Target, a type II toxin-antitoxin system RelE/ParE family toxin from Varibaculum: MLIRFSSTKLQKSCSTQANRKRAYGSQIANSLRLRLAELQYAENMNNLLQGTGKWERLTGNFASHWSARLSGNWRLIVRPGNTTRQIEVVVEVVDIRDYH

Starting binder, a nanobody (VHH): QLQLQESGPGLVKPSETLSLTCTVSGGSVSIGRYGWGWIRQPPGKGLEWIGHIFVNGLQFYNPSLENRVTISVDTSKNQFSLKLSSVTAADTAVYYCARVVYAGAFGGEVSFDYRGQGTLVTVSS

Predicted starting complex, target first:
């Protein structure tokens, strides 16, 4: 899918392994690299549910959002974006946060 | 029809930086859906994924090479490049530029739909 970021801070934090480690530490950076690769190569959001990345659709107030586990407590939060002029499926990285 | 062509020196001295450029024609490196990257094949060995980059700034490198590798994109020239620092004889290989369709984040499986012809780089005194 075509990946977009909700902020330039998220885009920078996700860009390189060095930046991922600086922002989140080595364990989360390794998981984040895997989850970003899955987003990039998946054809659509439903492909994510069938993978090994523990992607799940959120409920309640976040029903339009999906999450992947980065560690015991940390999550990568995404949502479907608008289709491009080339009819590409878009996903937006919304947040990377601690859920304790 | 998309075409990729490697260019750069075929001979590099030990401890120096290997530098290659891939020129893309019949398509654009600016398409954010695609990864642009490098693969190599040492003599008598299989293909080894080096890394790839997306124009949104996402970068993925083989962990065994990560501290020596830089991949960059020049959208104005429709090119992307490889720099591999501190080379040794072990870095002698045929180097290919490629449009990457799938790669494991830790350099597991790599699949591509377009690849250059390859260029031999020899590391020798």
């Amino acid at each position: 899918m075509l990946i977009r970021f909700s902020s330039t801070k998220l885009q920078k934090s996700c860009s390189t392994q060095a930046n991922r480690k600086r922002a989140y530490g080595s364990q989360i950076a390794n998981s984040l690299r895997l989850r970003l690769a899955e987003l990039q190569y998946a054809e659509n959001m439903n492909n994510l549910l069938q993978g090994t990345g523990k992607w799940e659709r959120l409920t309640g107030n976040f029903a339009s959002h999906w999450s992947a586990r980065l560690s015991g407590n940390w999550r990568l939060i995404v949502r479907p974006g608008n289709t491009t002029r080339q009819i590409e499926v878009v996903v937006e990285v919304v947040d990377i946060r601690d859920y304790h | 029809q998309l075409q990729l062509q490697e260019s750069g020196p075929g001979l590099v001295k030990p401890s120096e930086t290997l530098s290659l450029t891939c020129t893309v024609s019949g398509g654009s490196v600016s398409i954010g859906r695609y990864g642009w990257g490098w693969i190599r094949q040492p003599p008598g060995k299989g293909l080894e994924w080096i890394g790839h980059i997306f124009v949104n700034g996402l970068q993925f490198y083989n962990p065994s090479l990560e501290n020596r590798v830089t991949i960059s994109v020049d959208t104005s020239k429709n090119q992307f490049s490889l720099k591999l620092s501190s080379v040794t004889a072990a870095d002698t290989a045929v180097y290919y530029c490629a449009r990457v369709v799938y790669a494991g984040a830790f350099g597991g499986e790599v699949s591509f739909d377009y690849r250059g012809q390859g260029t031999l780089v020899t590391v020798s005194s």

The site spans two largely helical stretches of the target, around Gln11 to Lys21 and Arg33 to Tyr41, together with Ile3 and Phe5 in a strand and Glu88 in a loop. The nanobody's CDR2 lies across both helical stretches, CDR1 reaches target Gln40 and Glu88, and CDR3 meets target Arg33, Leu34 and Tyr41. Numbering is sequential along each chain and follows no antibody scheme. All structures and binding outcomes are computational estimates, and none has been measured. Each nanobody mutant is compared with the baseline, the best design up to that point.

The N56W+V101L mutant shows poorer predicted binding. In CDR2, Trp56 trades the asparagine's hydrogen bond to the target Ile3 backbone for packing on Ile3 and Phe5 and a bond to Gln40. Binder Leu58 moves from target Phe5 and Cys14 to Leu36, and binder Gln59 loses its bond to target Arg20, suggesting that the indole displaces its neighbours. CDR3 position 101 only grazes target Tyr41 either way.

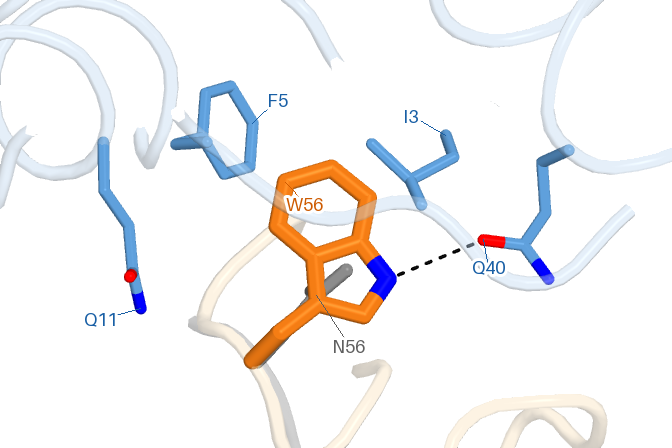
N56W, with the old side chain in gray, the new in orange, and target Ile3, Phe5, Gln11 and Gln40 in blue. Here and below, any dashes link polar atoms that lie close in one sampled model; some don't hold up in repeat predictions, and the text doesn't count them.

One would expect N56Q+G57L to bind far more weakly than the baseline. The edits lengthen the amide that bonds to target Ile3 and add bulk at a glycine beside target Ser15. No reliable complex emerges, so distortion of the CDR2 turn is only a possible cause.

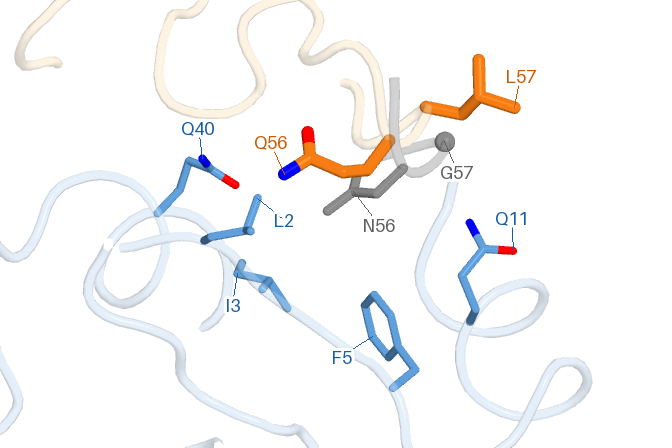
N56Q+G57L with target Leu2, Ile3, Phe5, Gln11 and Gln40.

With L58N, predicted binding deteriorates sharply. Binder Leu58 rests against target Phe5 and Cys14, whereas the mutant cannot be placed with confidence. A polar amide is probably a poor match for this nonpolar patch, despite its similar size.

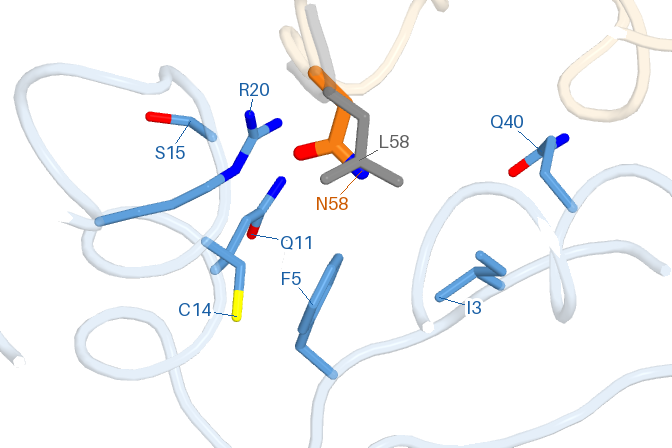
L58N, laid onto the baseline's pose, with target Ile3, Phe5, Gln11, Cys14, Ser15, Arg20 and Gln40.

The F60I+V101L mutant shows much poorer computed binding. The ring of CDR2 Phe60 covers target Arg33, Leu36 and Ala37, a surface that a smaller, branched isoleucine may fail to span. The mutant's placement is uncertain, and the two edits cannot be separated.

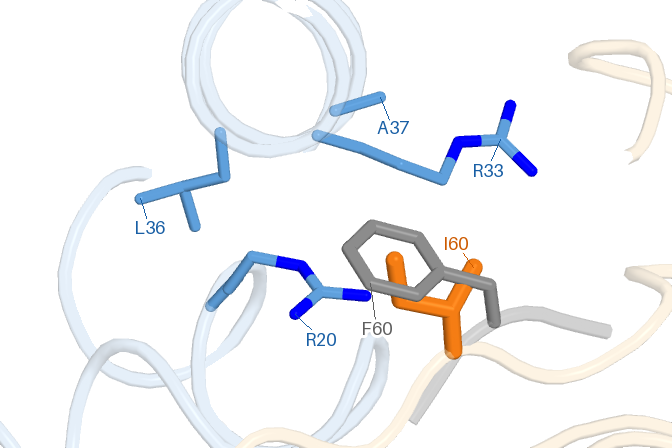
F60I with target Arg20, Arg33, Leu36 and Ala37.

V101F is expected to bind about as tightly as the baseline and is not retained. Like valine, the phenylalanine only brushes target Tyr41, so its extra surface apparently goes unused.

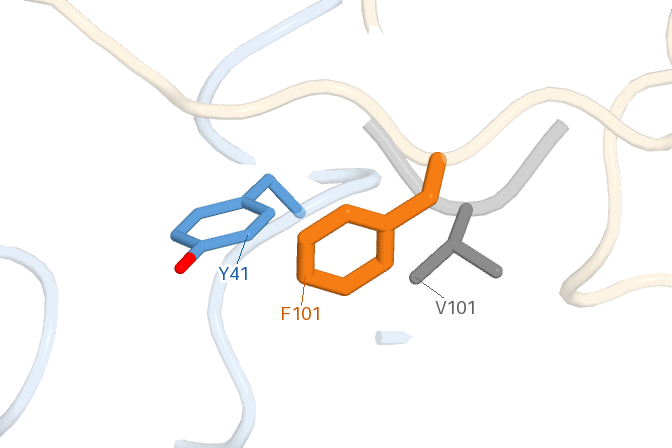
V101F with target Tyr41.

For F60Y+A105I, modelled binding deteriorates. Binder Tyr60 keeps the contact with target Arg33 but gives up Leu36 and Ala37. In CDR3, Ile105 loses both the alanine's backbone hydrogen bond to target Arg33 and its packing against Leu34. Either loss could loosen the hold on this helix.

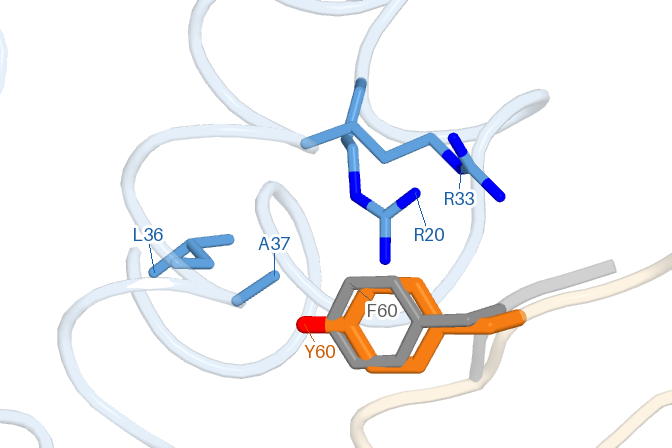
F60Y with target Arg20, Arg33, Leu36 and Ala37.

The G35S+G107L mutant shows far poorer predicted binding. Neither glycine, in CDR1 and CDR3 respectively, touches the target steadily, and the mutant has no dependable pose, so the contacts do not explain the result.

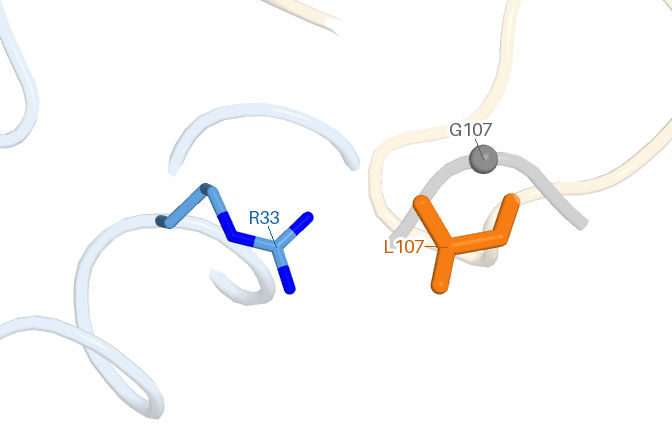
G107L with target Arg33.

One would expect F54L+L58F to bind much more weakly. In the baseline's CDR2, Phe54 lies against target Gln40 and Tyr41, and Leu58 against target Phe5 and Cys14; with the two exchanged, no convincing complex forms. Since the composition is unchanged, shape seems to matter at one or both positions, beyond nonpolar character alone.

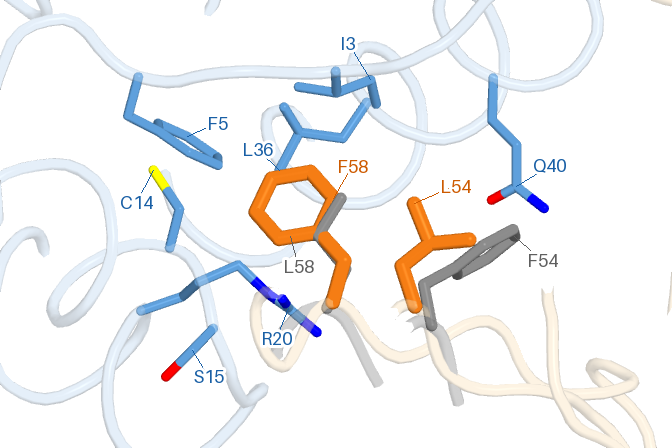
F54L+L58F with target Ile3, Phe5, Cys14, Ser15, Arg20, Leu36 and Gln40.

With R33Y+Y61Q, predicted binding improves, and this mutant becomes the baseline. Binder Arg33, in CDR1, lies against target Glu88 and bonds through its backbone to Gln40; the tyrosine instead rests on the nonpolar target Leu2. CDR2 position 61 shifts its glancing contact from target Arg33 to Gln17, and framework Glu66 gains a salt bridge with target Lys21. Both the packing and the charge pair may help, but neither edit is isolated.

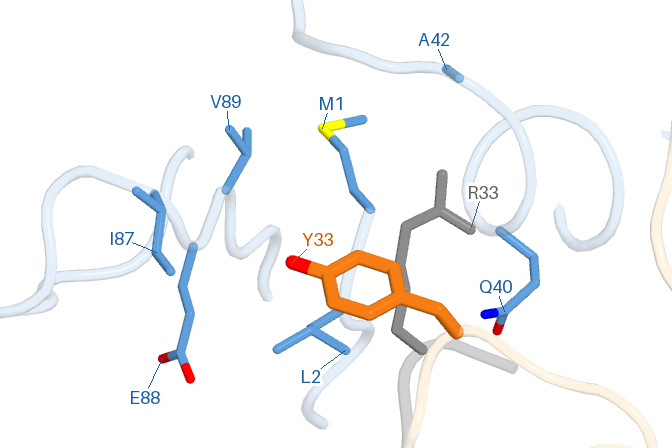
R33Y with target Met1, Leu2, Gln40, Ala42, Ile87, Glu88 and Val89.

The Y33M+F60Q mutant shows much poorer computed binding. It removes one ring from target Leu2 and another from target Arg33, Leu36 and Ala37, and its own placement is unreliable. A polar glutamine probably suits that helix face poorly, although the flexible methionine may share the blame.

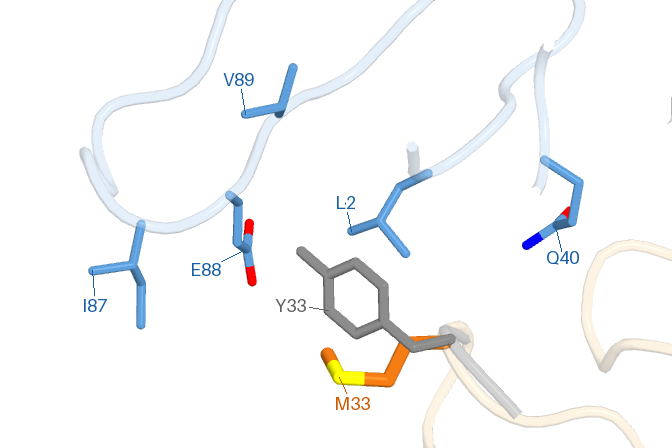
Y33M, laid onto the baseline's pose, with target Leu2, Gln40, Ile87, Glu88 and Val89.

One would expect N56S+G107L to bind more tightly, and both edits enter the baseline. Binder Ser56 gives up the hydrogen bond to target Ile3 but keeps the backbone bond to Gln11. Binder Leu107 settles against target Arg33, where glycine had no steady contact; the hydrocarbon stem of an arginine can be a good partner for leucine. Binder Tyr33 also gains packing with target Met1 and a hydrogen bond to the Val89 backbone. The credit cannot be divided, but Leu107 is tolerated here, so the loss with G35S+G107L may reflect Ser35 or the different background.

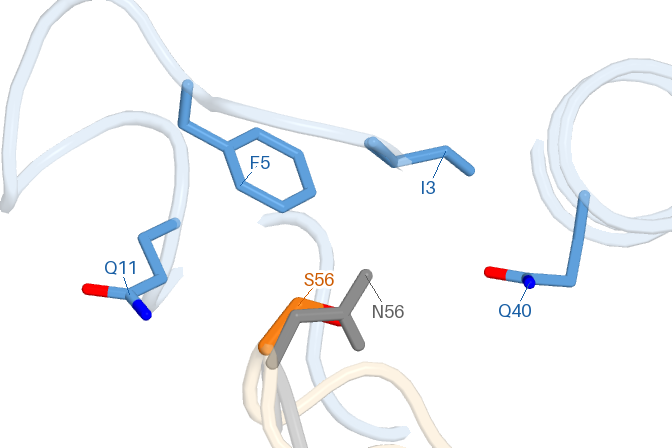
N56S with target Ile3, Phe5, Gln11 and Gln40.

For S56Q+G57H, modelled binding deteriorates steeply. Binder Gln56 retains the backbone bond to target Gln11, and His57 merely skims target Gln11 and Ser15. The pose shifts, however, parting binder Tyr33 from target Leu2 and binder Leu107 from target Arg33. Bulk in this turn appears to cost contacts in the other loops.

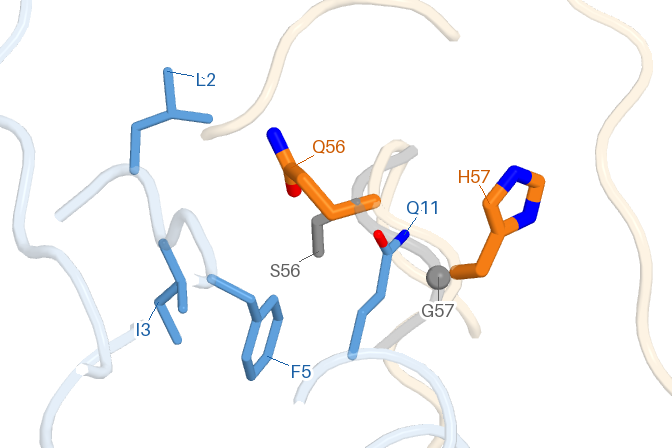
S56Q+G57H with target Leu2, Ile3, Phe5 and Gln11.

The F60Y+L107K mutant shows far poorer predicted binding. Binder Tyr60 adds a hydrogen bond to the target Ala37 backbone but again loses Leu36. Binder Lys107 leaves target Arg33, perhaps repelled by the like charge, and scarcely reaches Glu38. Although binder Leu58 gains target Ile3, Phe5 and Cys14, packing is lost between binder Glu66 and target Gln17, and between binder Ala103 and target Tyr41. Either edit could be responsible.

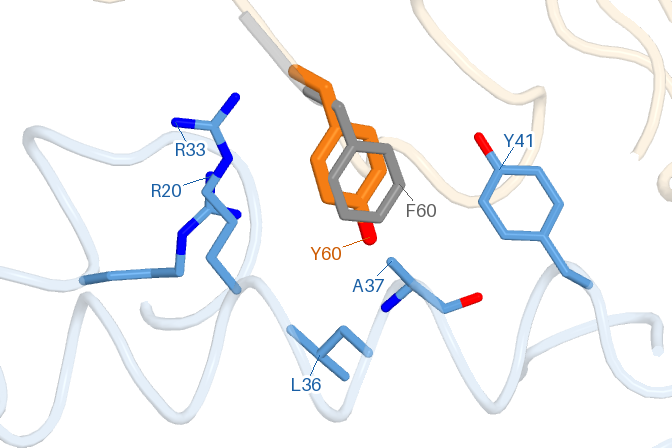
F60Y with target Arg20, Arg33, Leu36, Ala37 and Tyr41.

G57L+A103L is expected to bind much more weakly than the baseline. Binder Leu57 only grazes target Gln11 and Ser15, while Leu103, in CDR3, forfeits the alanine's packing against target Tyr41. Binder Leu107 also loses target Arg33. The larger side chains may be unsettling their loops while adding no useful contact.

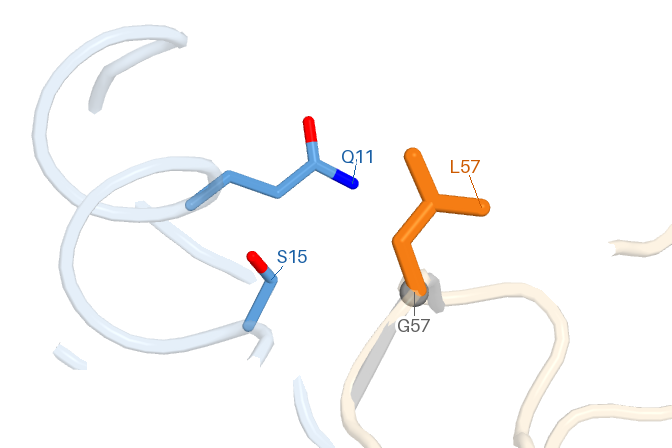
G57L with target Gln11 and Ser15.

With V100N, computed binding improves, and the edit joins the baseline. The CDR3 valine hardly meets target Tyr41, whereas the asparagine both lies against it and hydrogen bonds to it. Binder Phe106 also comes to rest on target Leu34. This single edit accounts for the gain, plausibly because an amide can engage a tyrosine's hydroxyl as well as its ring.

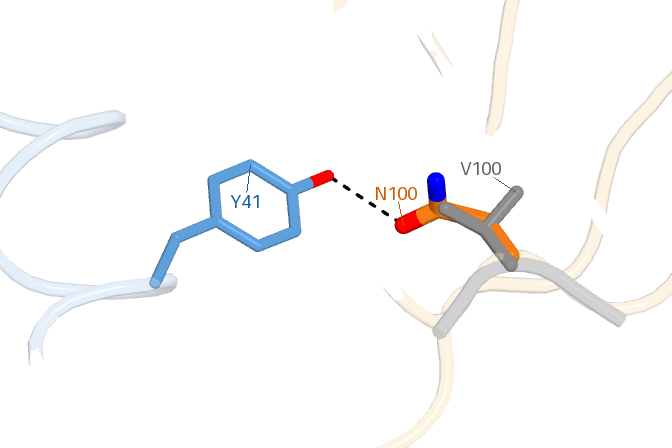
V100N with target Tyr41.

The Y33R+N100R mutant shows much poorer predicted binding. Binder Arg33 exchanges the contacts with target Met1, Leu2 and Val89 for a backbone bond to Glu88, and binder Arg100 still bonds to target Tyr41 but no longer packs there. Binder Ala103 and Leu107 lose target Tyr41 and Ala37, respectively. New contacts from binder Gly32, Ser56 and Tyr102 apparently do not compensate, suggesting that a long, charged side chain fits poorly at one or both sites.

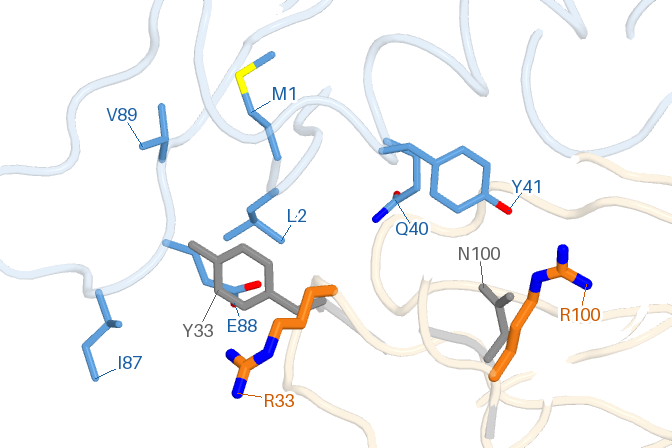
Y33R+N100R with target Met1, Leu2, Gln40, Tyr41, Ile87, Glu88 and Val89.

The best design overall carries R33Y+N56S+Y61Q+V100N+G107L. It is predicted to bind far better than the starting nanobody, and its interface is modelled with confidence.

Final binder: QLQLQESGPGLVKPSETLSLTCTVSGGSVSIGYYGWGWIRQPPGKGLEWIGHIFVSGLQFQNPSLENRVTISVDTSKNQFSLKLSSVTAADTAVYYCARNVYAGAFLGEVSFDYRGQGTLVTVSS

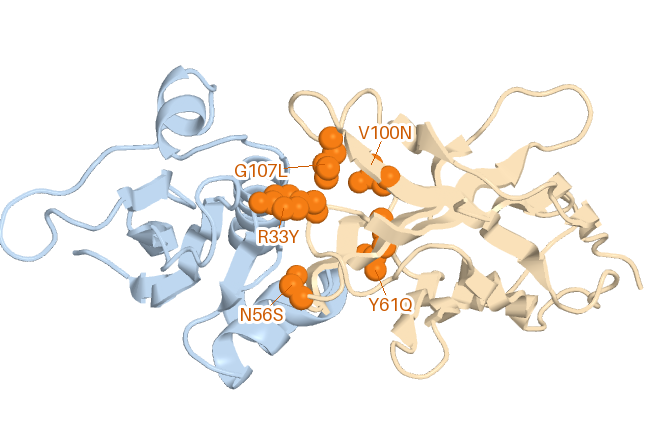
The whole final complex, with the target in pale blue, the binder in pale orange, and side chains that differ from the start as orange spheres.

The predictions favor a binder that keeps the nonpolar core of CDR2: Phe54 against target Gln40 and Tyr41, Phe60 across target Arg33, Leu36 and Ala37, and Leu58, which ends up on target Leu36. Backbone hydrogen bonds from binder positions 56 and 59, with the salt bridge from Glu66, hold the stretch from target Gln11 to Lys21. Around this core they favor tyrosine at binder position 33 for the target's N terminus, a small polar residue at 56, and leucine at 107 for target Arg33 and Ala37, although each of these, like Gln61, arrives with a second edit. The clearest gain is a short amide at 100, which joins binder His52 in bonding to target Tyr41.

The predictions disfavor a polar amide at binder position 58 and offer no reward for a ring at 101. On the evidence of paired edits, they also argue against replacing Phe60, enlarging positions 56 and 57, adding bulk at Gly35, Ala103 or Ala105, and placing long, positively charged side chains at 33, 100 or 107.